Biochemist: Which surface of this bacterial metal-dependent hydrolase does our 63-residue minibinder cover?

The target sequence is: MTAWRDKDEFKARVLEWADKLGVKAHSLSVRPMRRKWASCSTAGNLSFNSELLDLNRELGDYVIVHELLHFHAPNHGKLWKSLMRAHLGDYEVQADRLPVLGESTTPGQPPPKKHPNRSAS

The starting binder is: QSAEEEAELFAELYLYMTRIIRRMIREGASPAEIRKQISYFRDAWRIIERRVAEEAEEEEEEQ

A model of the two together, with the target as the first chain:
Amino acid sequence: MTAWRDKDEFKARVLEWADKLGVKAHSLSVRPMRRKWASCSTAGNLSFNSELLDLNRELGDYVIVHELLHFHAPNHGKLWKSLMRAHLGDYEVQADRLPVLGESTTPGQPPPKKHPNRSAS
Amino acid sequence: QSAEEEAELFAELYLYMTRIIRRMIREGASPAEIRKQISYFRDAWRIIERRVAEEAEEEEEEQ
């Protein structure tokens, strides 16, 4: 497993996923964020936490697809779960591995509780 | 039952895919872009069909 080289590589992967999923965002940024791995405004402005660059690619892909699917599948019902499995396989393993932010924004923090989806839109 | 849930899932999947294609048309996507998107959706649909069929077979075999 390898970490991401830089923001440009991560953004390119986001655009690859957006193309596959039929999602078109108004803007895309990778920036420091305190309590979330990702967010999307009602206007379609996507932000990803720059700390994702220090995580493996599987965790990055999980967060990317999770966030992009919210454009079209608004909750975690059967449709959302089916699409996640179709694109990522056993995505729930990655959900369990994702660190909890806020109290754990620095590396080596206590066991994670929840991932970005929990922060509720 | 399970068959009814399956049907609703595929109906939701169909509506999701249709909404995206119609947006692409409204936004002026080329025929090539639309065909590519349909290809992605066909692949996802097949994977979902296979998993649903496998789950149904597993339930029948668990006696």

Structural biologist: Two binder helices cover a mostly helical patch. It takes in target residues D19 to K24, where a helix runs into a loop, along with H72 and the helical face from K78 to H87. The structures and every rise or fall in binding are computed predictions, unconfirmed by measurement.

Biochemist: What does L9Q do in the binder's first helix?

Structural biologist: Computed binding goes down. L9 rests against the target's K78, and with glutamine the binder has no reliable placement. Leucine probably suits the hydrocarbon stem of that lysine better than a polar amide does.

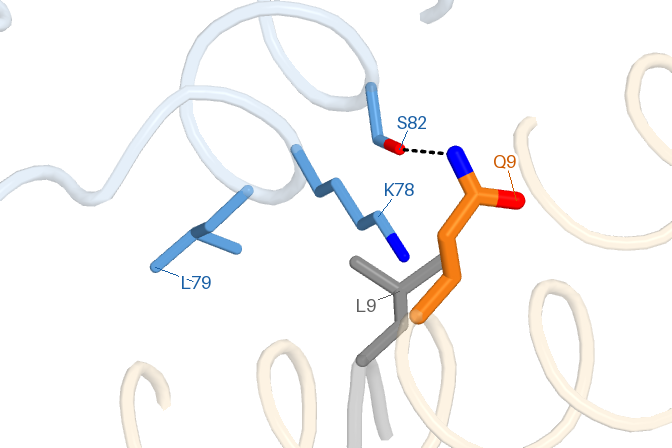
L9Q is shown with the old side chain gray, the new one orange, and target residues K78, L79 and S82 blue. Each close-up shows one of several predicted models, with close polar atoms joined by dashes; only those that persist from model to model count as bonds in the text.

Biochemist: And L13A, one turn along?

Structural biologist: It ranks worse. L13 meets the target's L79, a nonpolar pairing that alanine is probably too short to maintain, and the modelled complex becomes uncertain.

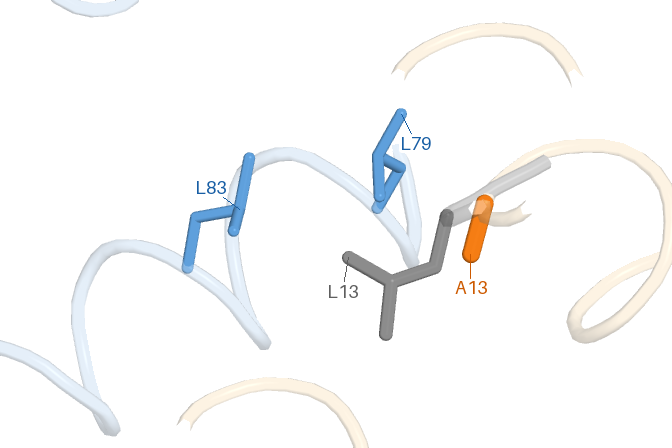
L13A is shown with target residues L79 and L83.

Biochemist: What about L9S?

Structural biologist: This variant is expected to be a weaker binder. Its position on the target is unresolved, and small, polar serine is presumably a poor substitute for leucine against the target's K78.

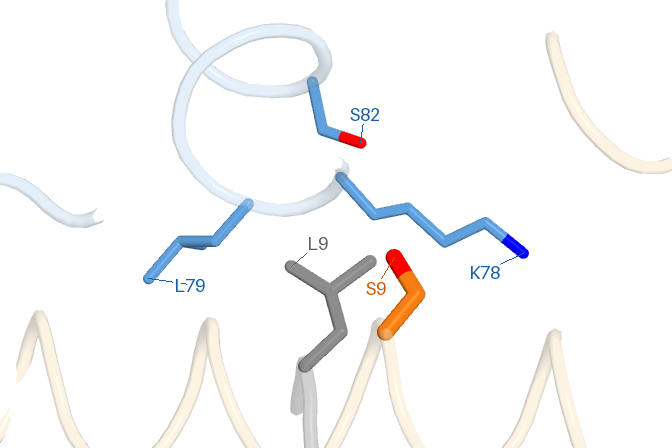
L9S appears beside target residues K78, L79 and S82.

Biochemist: How does I47K fare in the second helix?

Structural biologist: It ranks better and becomes the best design so far. Both side chains lie against the target's A86, so the contacts don't explain the gain. Lysine may preserve that packing with its stem while offering a charged tip to water.

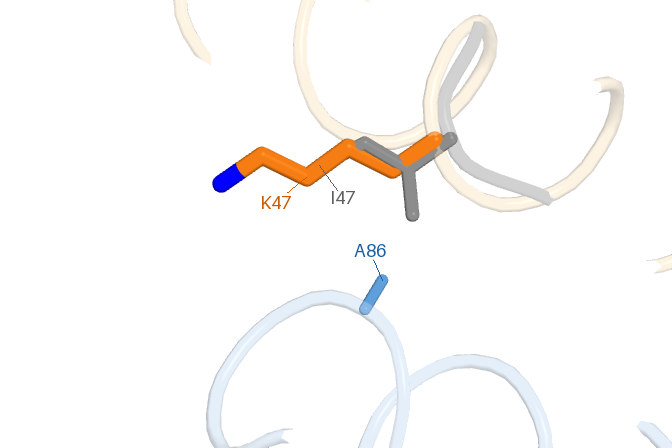
I47K is shown with target residue A86.

Biochemist: With K47 in place, what does Y40R do?

Structural biologist: Computed binding falls. In the second helix, Y40 lies against the target's D19 and K20 and hydrogen bonds to D19. Arginine touches both, with a salt bridge to D19 and a hydrogen bond to its backbone. Here the charge pairing apparently fails to make up for losing the rigid ring.

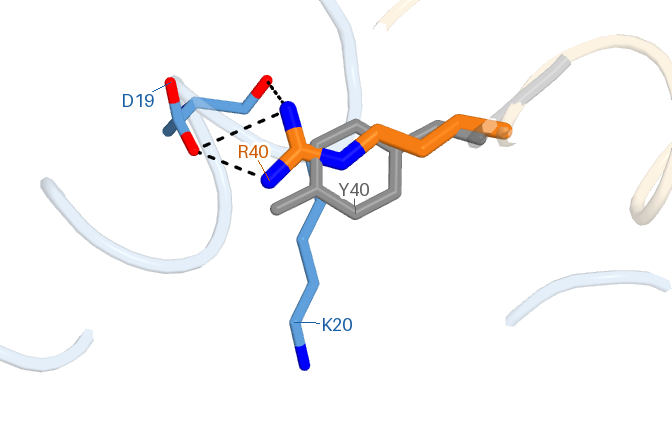
Y40R is shown with target residues D19 and K20.

Biochemist: And E5Y, near the start of the first helix?

Structural biologist: It ranks about the same, so E5 stays. A salt bridge to the target's K78 gives way to tyrosine packing, while the binder's E8 and E12 form their own bridges to that lysine, which may compensate.

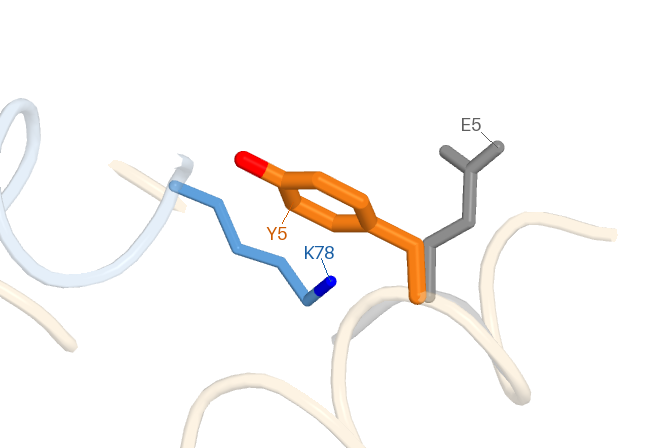
E5Y appears beside target residue K78.

Biochemist: What happens with Y16W?

Structural biologist: The design is less likely to bind, by the model. From the first helix, either ring contacts the target's H72, L79 and L83, but the bridge between binder E5 and target K78 disappears. The larger ring may shift how the helix sits.

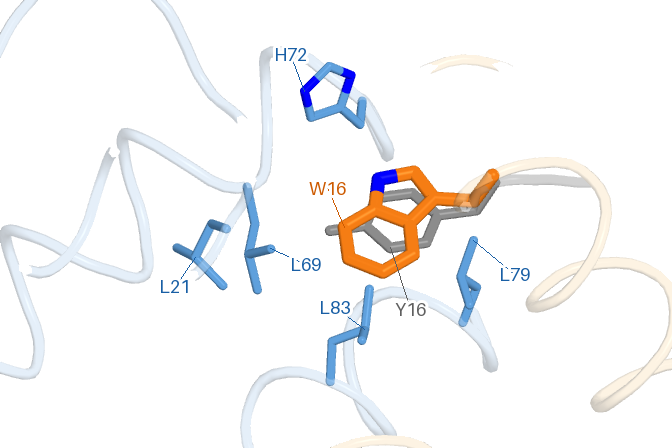
Y16W is shown among target residues L21, L69, H72, L79 and L83.

Biochemist: What does Y40A do?

Structural biologist: Computed binding drops sharply. Alanine only grazes the target's K20, giving up tyrosine's packing on D19 and K20 and its hydrogen bond to D19. This position seems to need enough length to reach across.

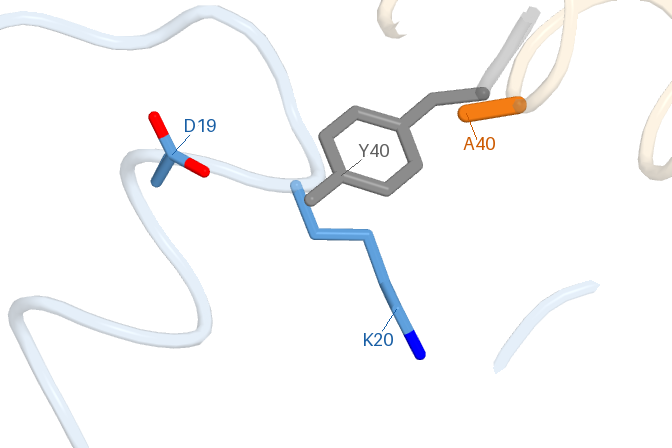
Y40A is shown with target residues D19 and K20.

Biochemist: And A44L, a turn further along?

Structural biologist: It ranks worse. Alanine just brushes the target's A86 and H87, whereas leucine presses against L83 and H87. The binder's Y40 leaves target D19 to hydrogen bond with H87, and binder E8 replaces E5 in pairing with target K78. The added bulk may disturb its neighbours more than it helps.

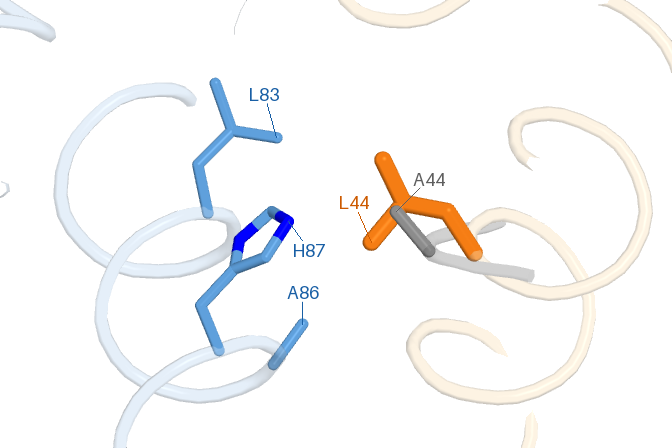
A44L appears with target residues L83, A86 and H87.

Biochemist: How does K47R compare?

Structural biologist: It is expected to be a much weaker binder. Lysine rests on the target's A86, but arginine leaves no dependable arrangement to inspect. Positive charge alone is evidently insufficient, and the broader tip may fit poorly.

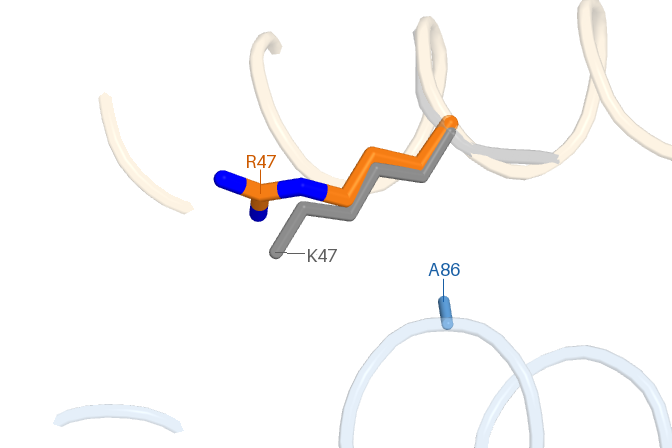
K47R is laid onto the earlier design's pose beside target residue A86.

Biochemist: What about I48S next door?

Structural biologist: That ranks far worse. I48 covers the target's S82 and A86, and with serine the binder cannot be placed with confidence. Those small target residues probably leave room that a bulky nonpolar side chain fills well.

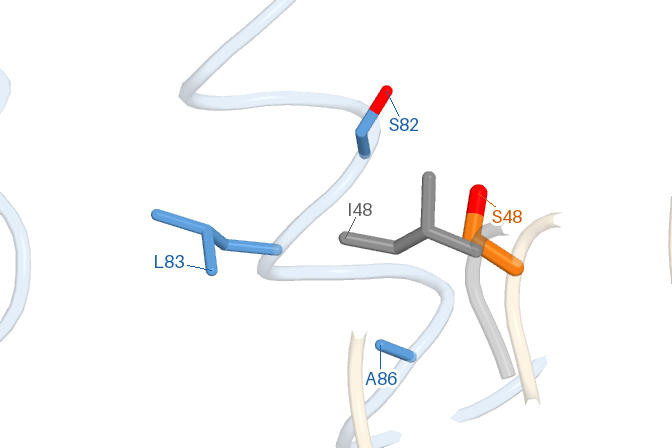
I48S is laid onto the earlier design's pose with target residues S82, L83 and A86.

Biochemist: What comes of L9H?

Structural biologist: By the model, it is far less likely to bind, and its placement is uncertain. Glutamine, serine and histidine differ in shape but are all more polar than leucine, suggesting that nonpolar packing against the target's K78 matters.

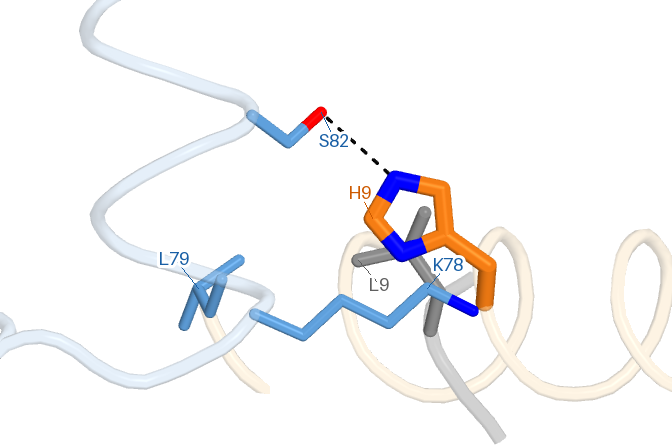
L9H is shown with target residues K78, L79 and S82.

Biochemist: And E27W, at the far end of the first helix?

Structural biologist: Computed binding goes down. Glutamate hardly reaches the target's K24, while tryptophan lies across V23 and K24. The binder's R23 also trades its hydrogen bond to the target's G22 backbone for one to H72. That rearrangement may cost more than the new packing returns.

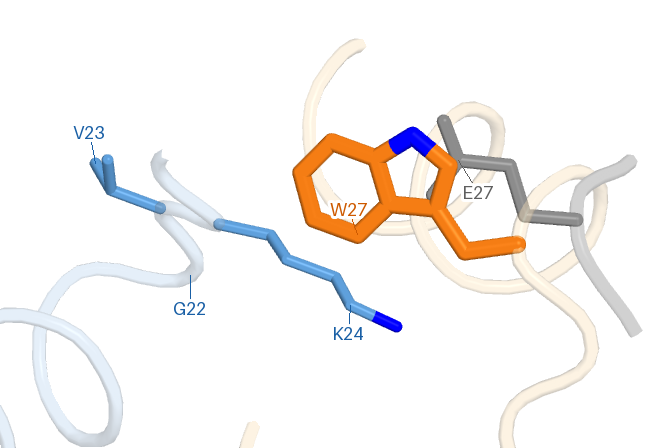
E27W appears beside target residues G22, V23 and K24.

Biochemist: What does R51Q do in the second helix?

Structural biologist: Computed binding goes up, and Q51 joins K47 in the best design so far. R51 leans on the target's R85, bringing like charges together. Neutral glutamine keeps the contact and probably relieves the repulsion.

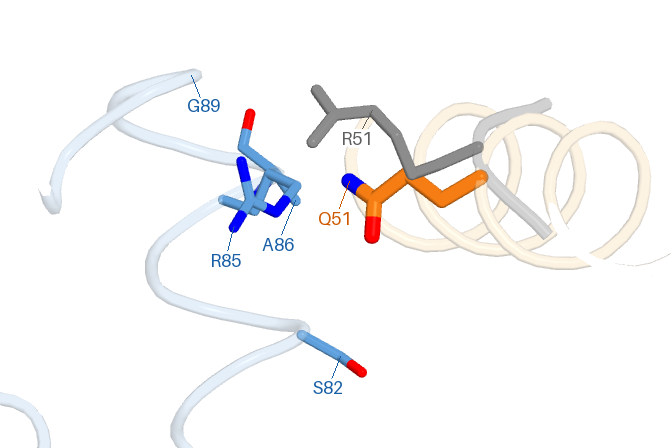
R51Q is shown with target residues S82, R85, A86 and G89.

Biochemist: On that background, how does L13Y do?

Structural biologist: It ranks worse. Tyrosine keeps leucine's contact with the target's L79 and also reaches L83, so the contacts give no clear cause. Taken with alanine's result, this suggests a preference for a medium-sized nonpolar residue.

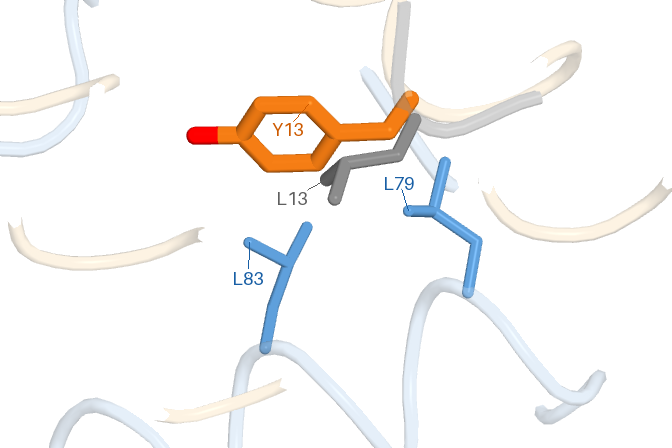
L13Y appears with target residues L79 and L83.

Biochemist: And E5Q?

Structural biologist: Computed binding is essentially unchanged, and the mutation is not kept. In this design E5 only skims the target's K78, and glutamine makes no lasting contact, so there seems little to lose.

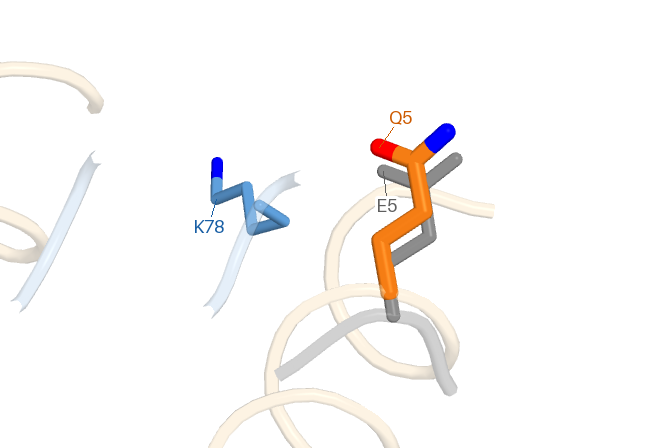
E5Q is shown with target residue K78.

Biochemist: What happens with I20V in the first helix?

Structural biologist: It ranks far better and is carried forward with K47 and Q51. Isoleucine contacts the target's G22 and H72, while valine, one carbon smaller, keeps only G22. The target's L79 also gains contact with binder L9 and loses it with binder Y16. Trimming the side chain may let the helix settle more comfortably, though the contacts hardly explain so large a gain.

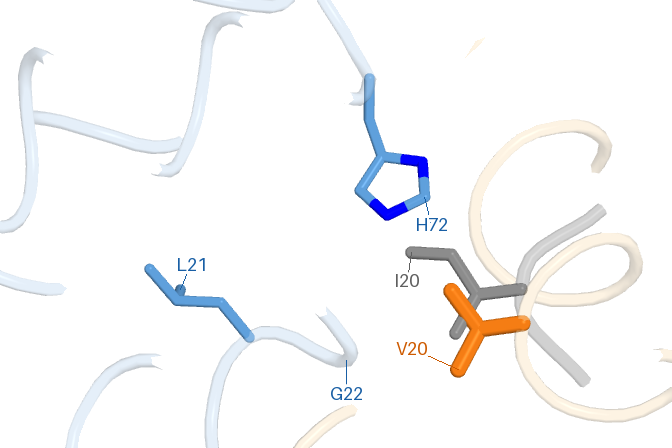
I20V is shown among target residues L21, G22 and H72.

Biochemist: And M24I, a turn away?

Structural biologist: It ranks about level, so M24 stays. Neither side chain contacts the target consistently, which probably accounts for the indifference.

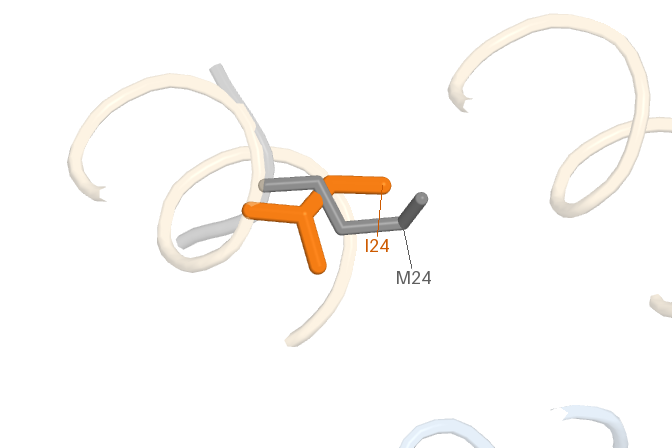
M24I is shown with no target residue close enough to draw.

Biochemist: What does Y40R do in the current design?

Structural biologist: Computed binding holds about steady, and Y40 is retained. Tyrosine now contacts only the target's K20. Arginine keeps that and adds a salt bridge and backbone hydrogen bond to target D19, but the binder's K36 loses its own bridge to D19, so the changes may cancel. The same mutation ranks worse in the earlier step, so its effect seems to depend on the surrounding design.

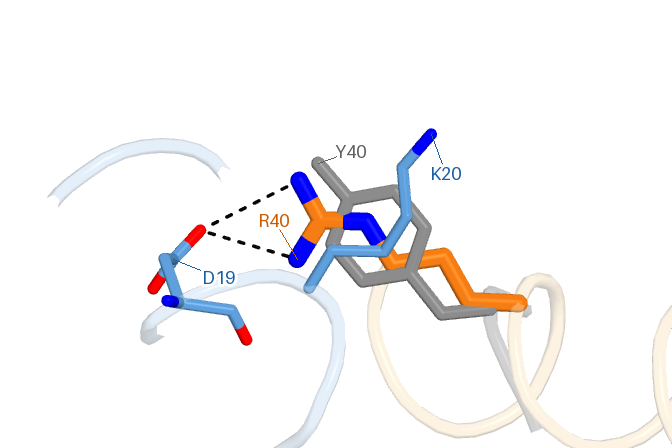
Y40R appears beside target residues D19 and K20.

Biochemist: Which design comes out best overall?

Structural biologist: The one carrying I20V, I47K and R51Q. It ranks far better than the start, and its interface is predicted with confidence.

Its sequence is: QSAEEEAELFAELYLYMTRVIRRMIREGASPAEIRKQISYFRDAWRKIERQVAEEAEEEEEEQ

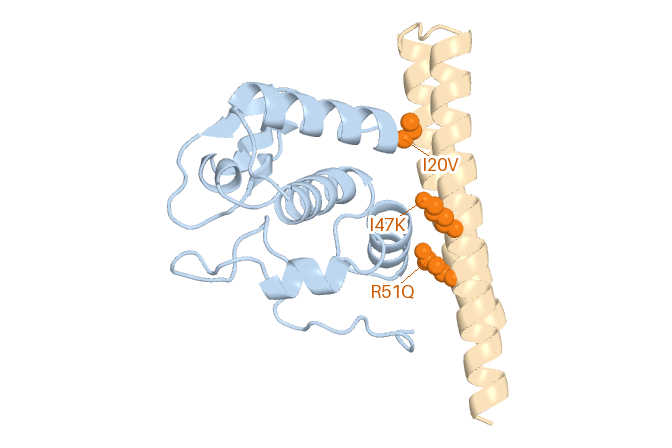
The whole final complex shows the target pale blue and the binder pale orange, with the side chains at I20V, I47K and R51Q as orange spheres.

Biochemist: So what does this target want from a binder?

Structural biologist: The predictions favor closely sized, largely nonpolar packing. On the first helix, that means leucines at 9 and 13 against the target's K78 and L79, tyrosine at 16 against its H72 and L83, and compact valine at 20 against its G22. On the second, they favor isoleucine at 48 over the target's S82 and A86, lysine at 47 by its A86, and neutral glutamine at 51 beside its R85. Binder position 40 appears to need reach toward target K20, with tyrosine the more dependable choice.

Polar contacts complete the modelled interface: the binder's R23 and Q37 hydrogen bond to the target's backbone, and its K36 pairs with target D19, although no step mutates these binder residues. Binder positions 5 and 24 tolerate the mutations tried.

The predictions argue against polar replacements at binder positions 9 and 48, alanine at 13 or 40, arginine at 47 or 51, and extra bulk at 13, 16, 27 or 44, even where that bulk touches more of the target.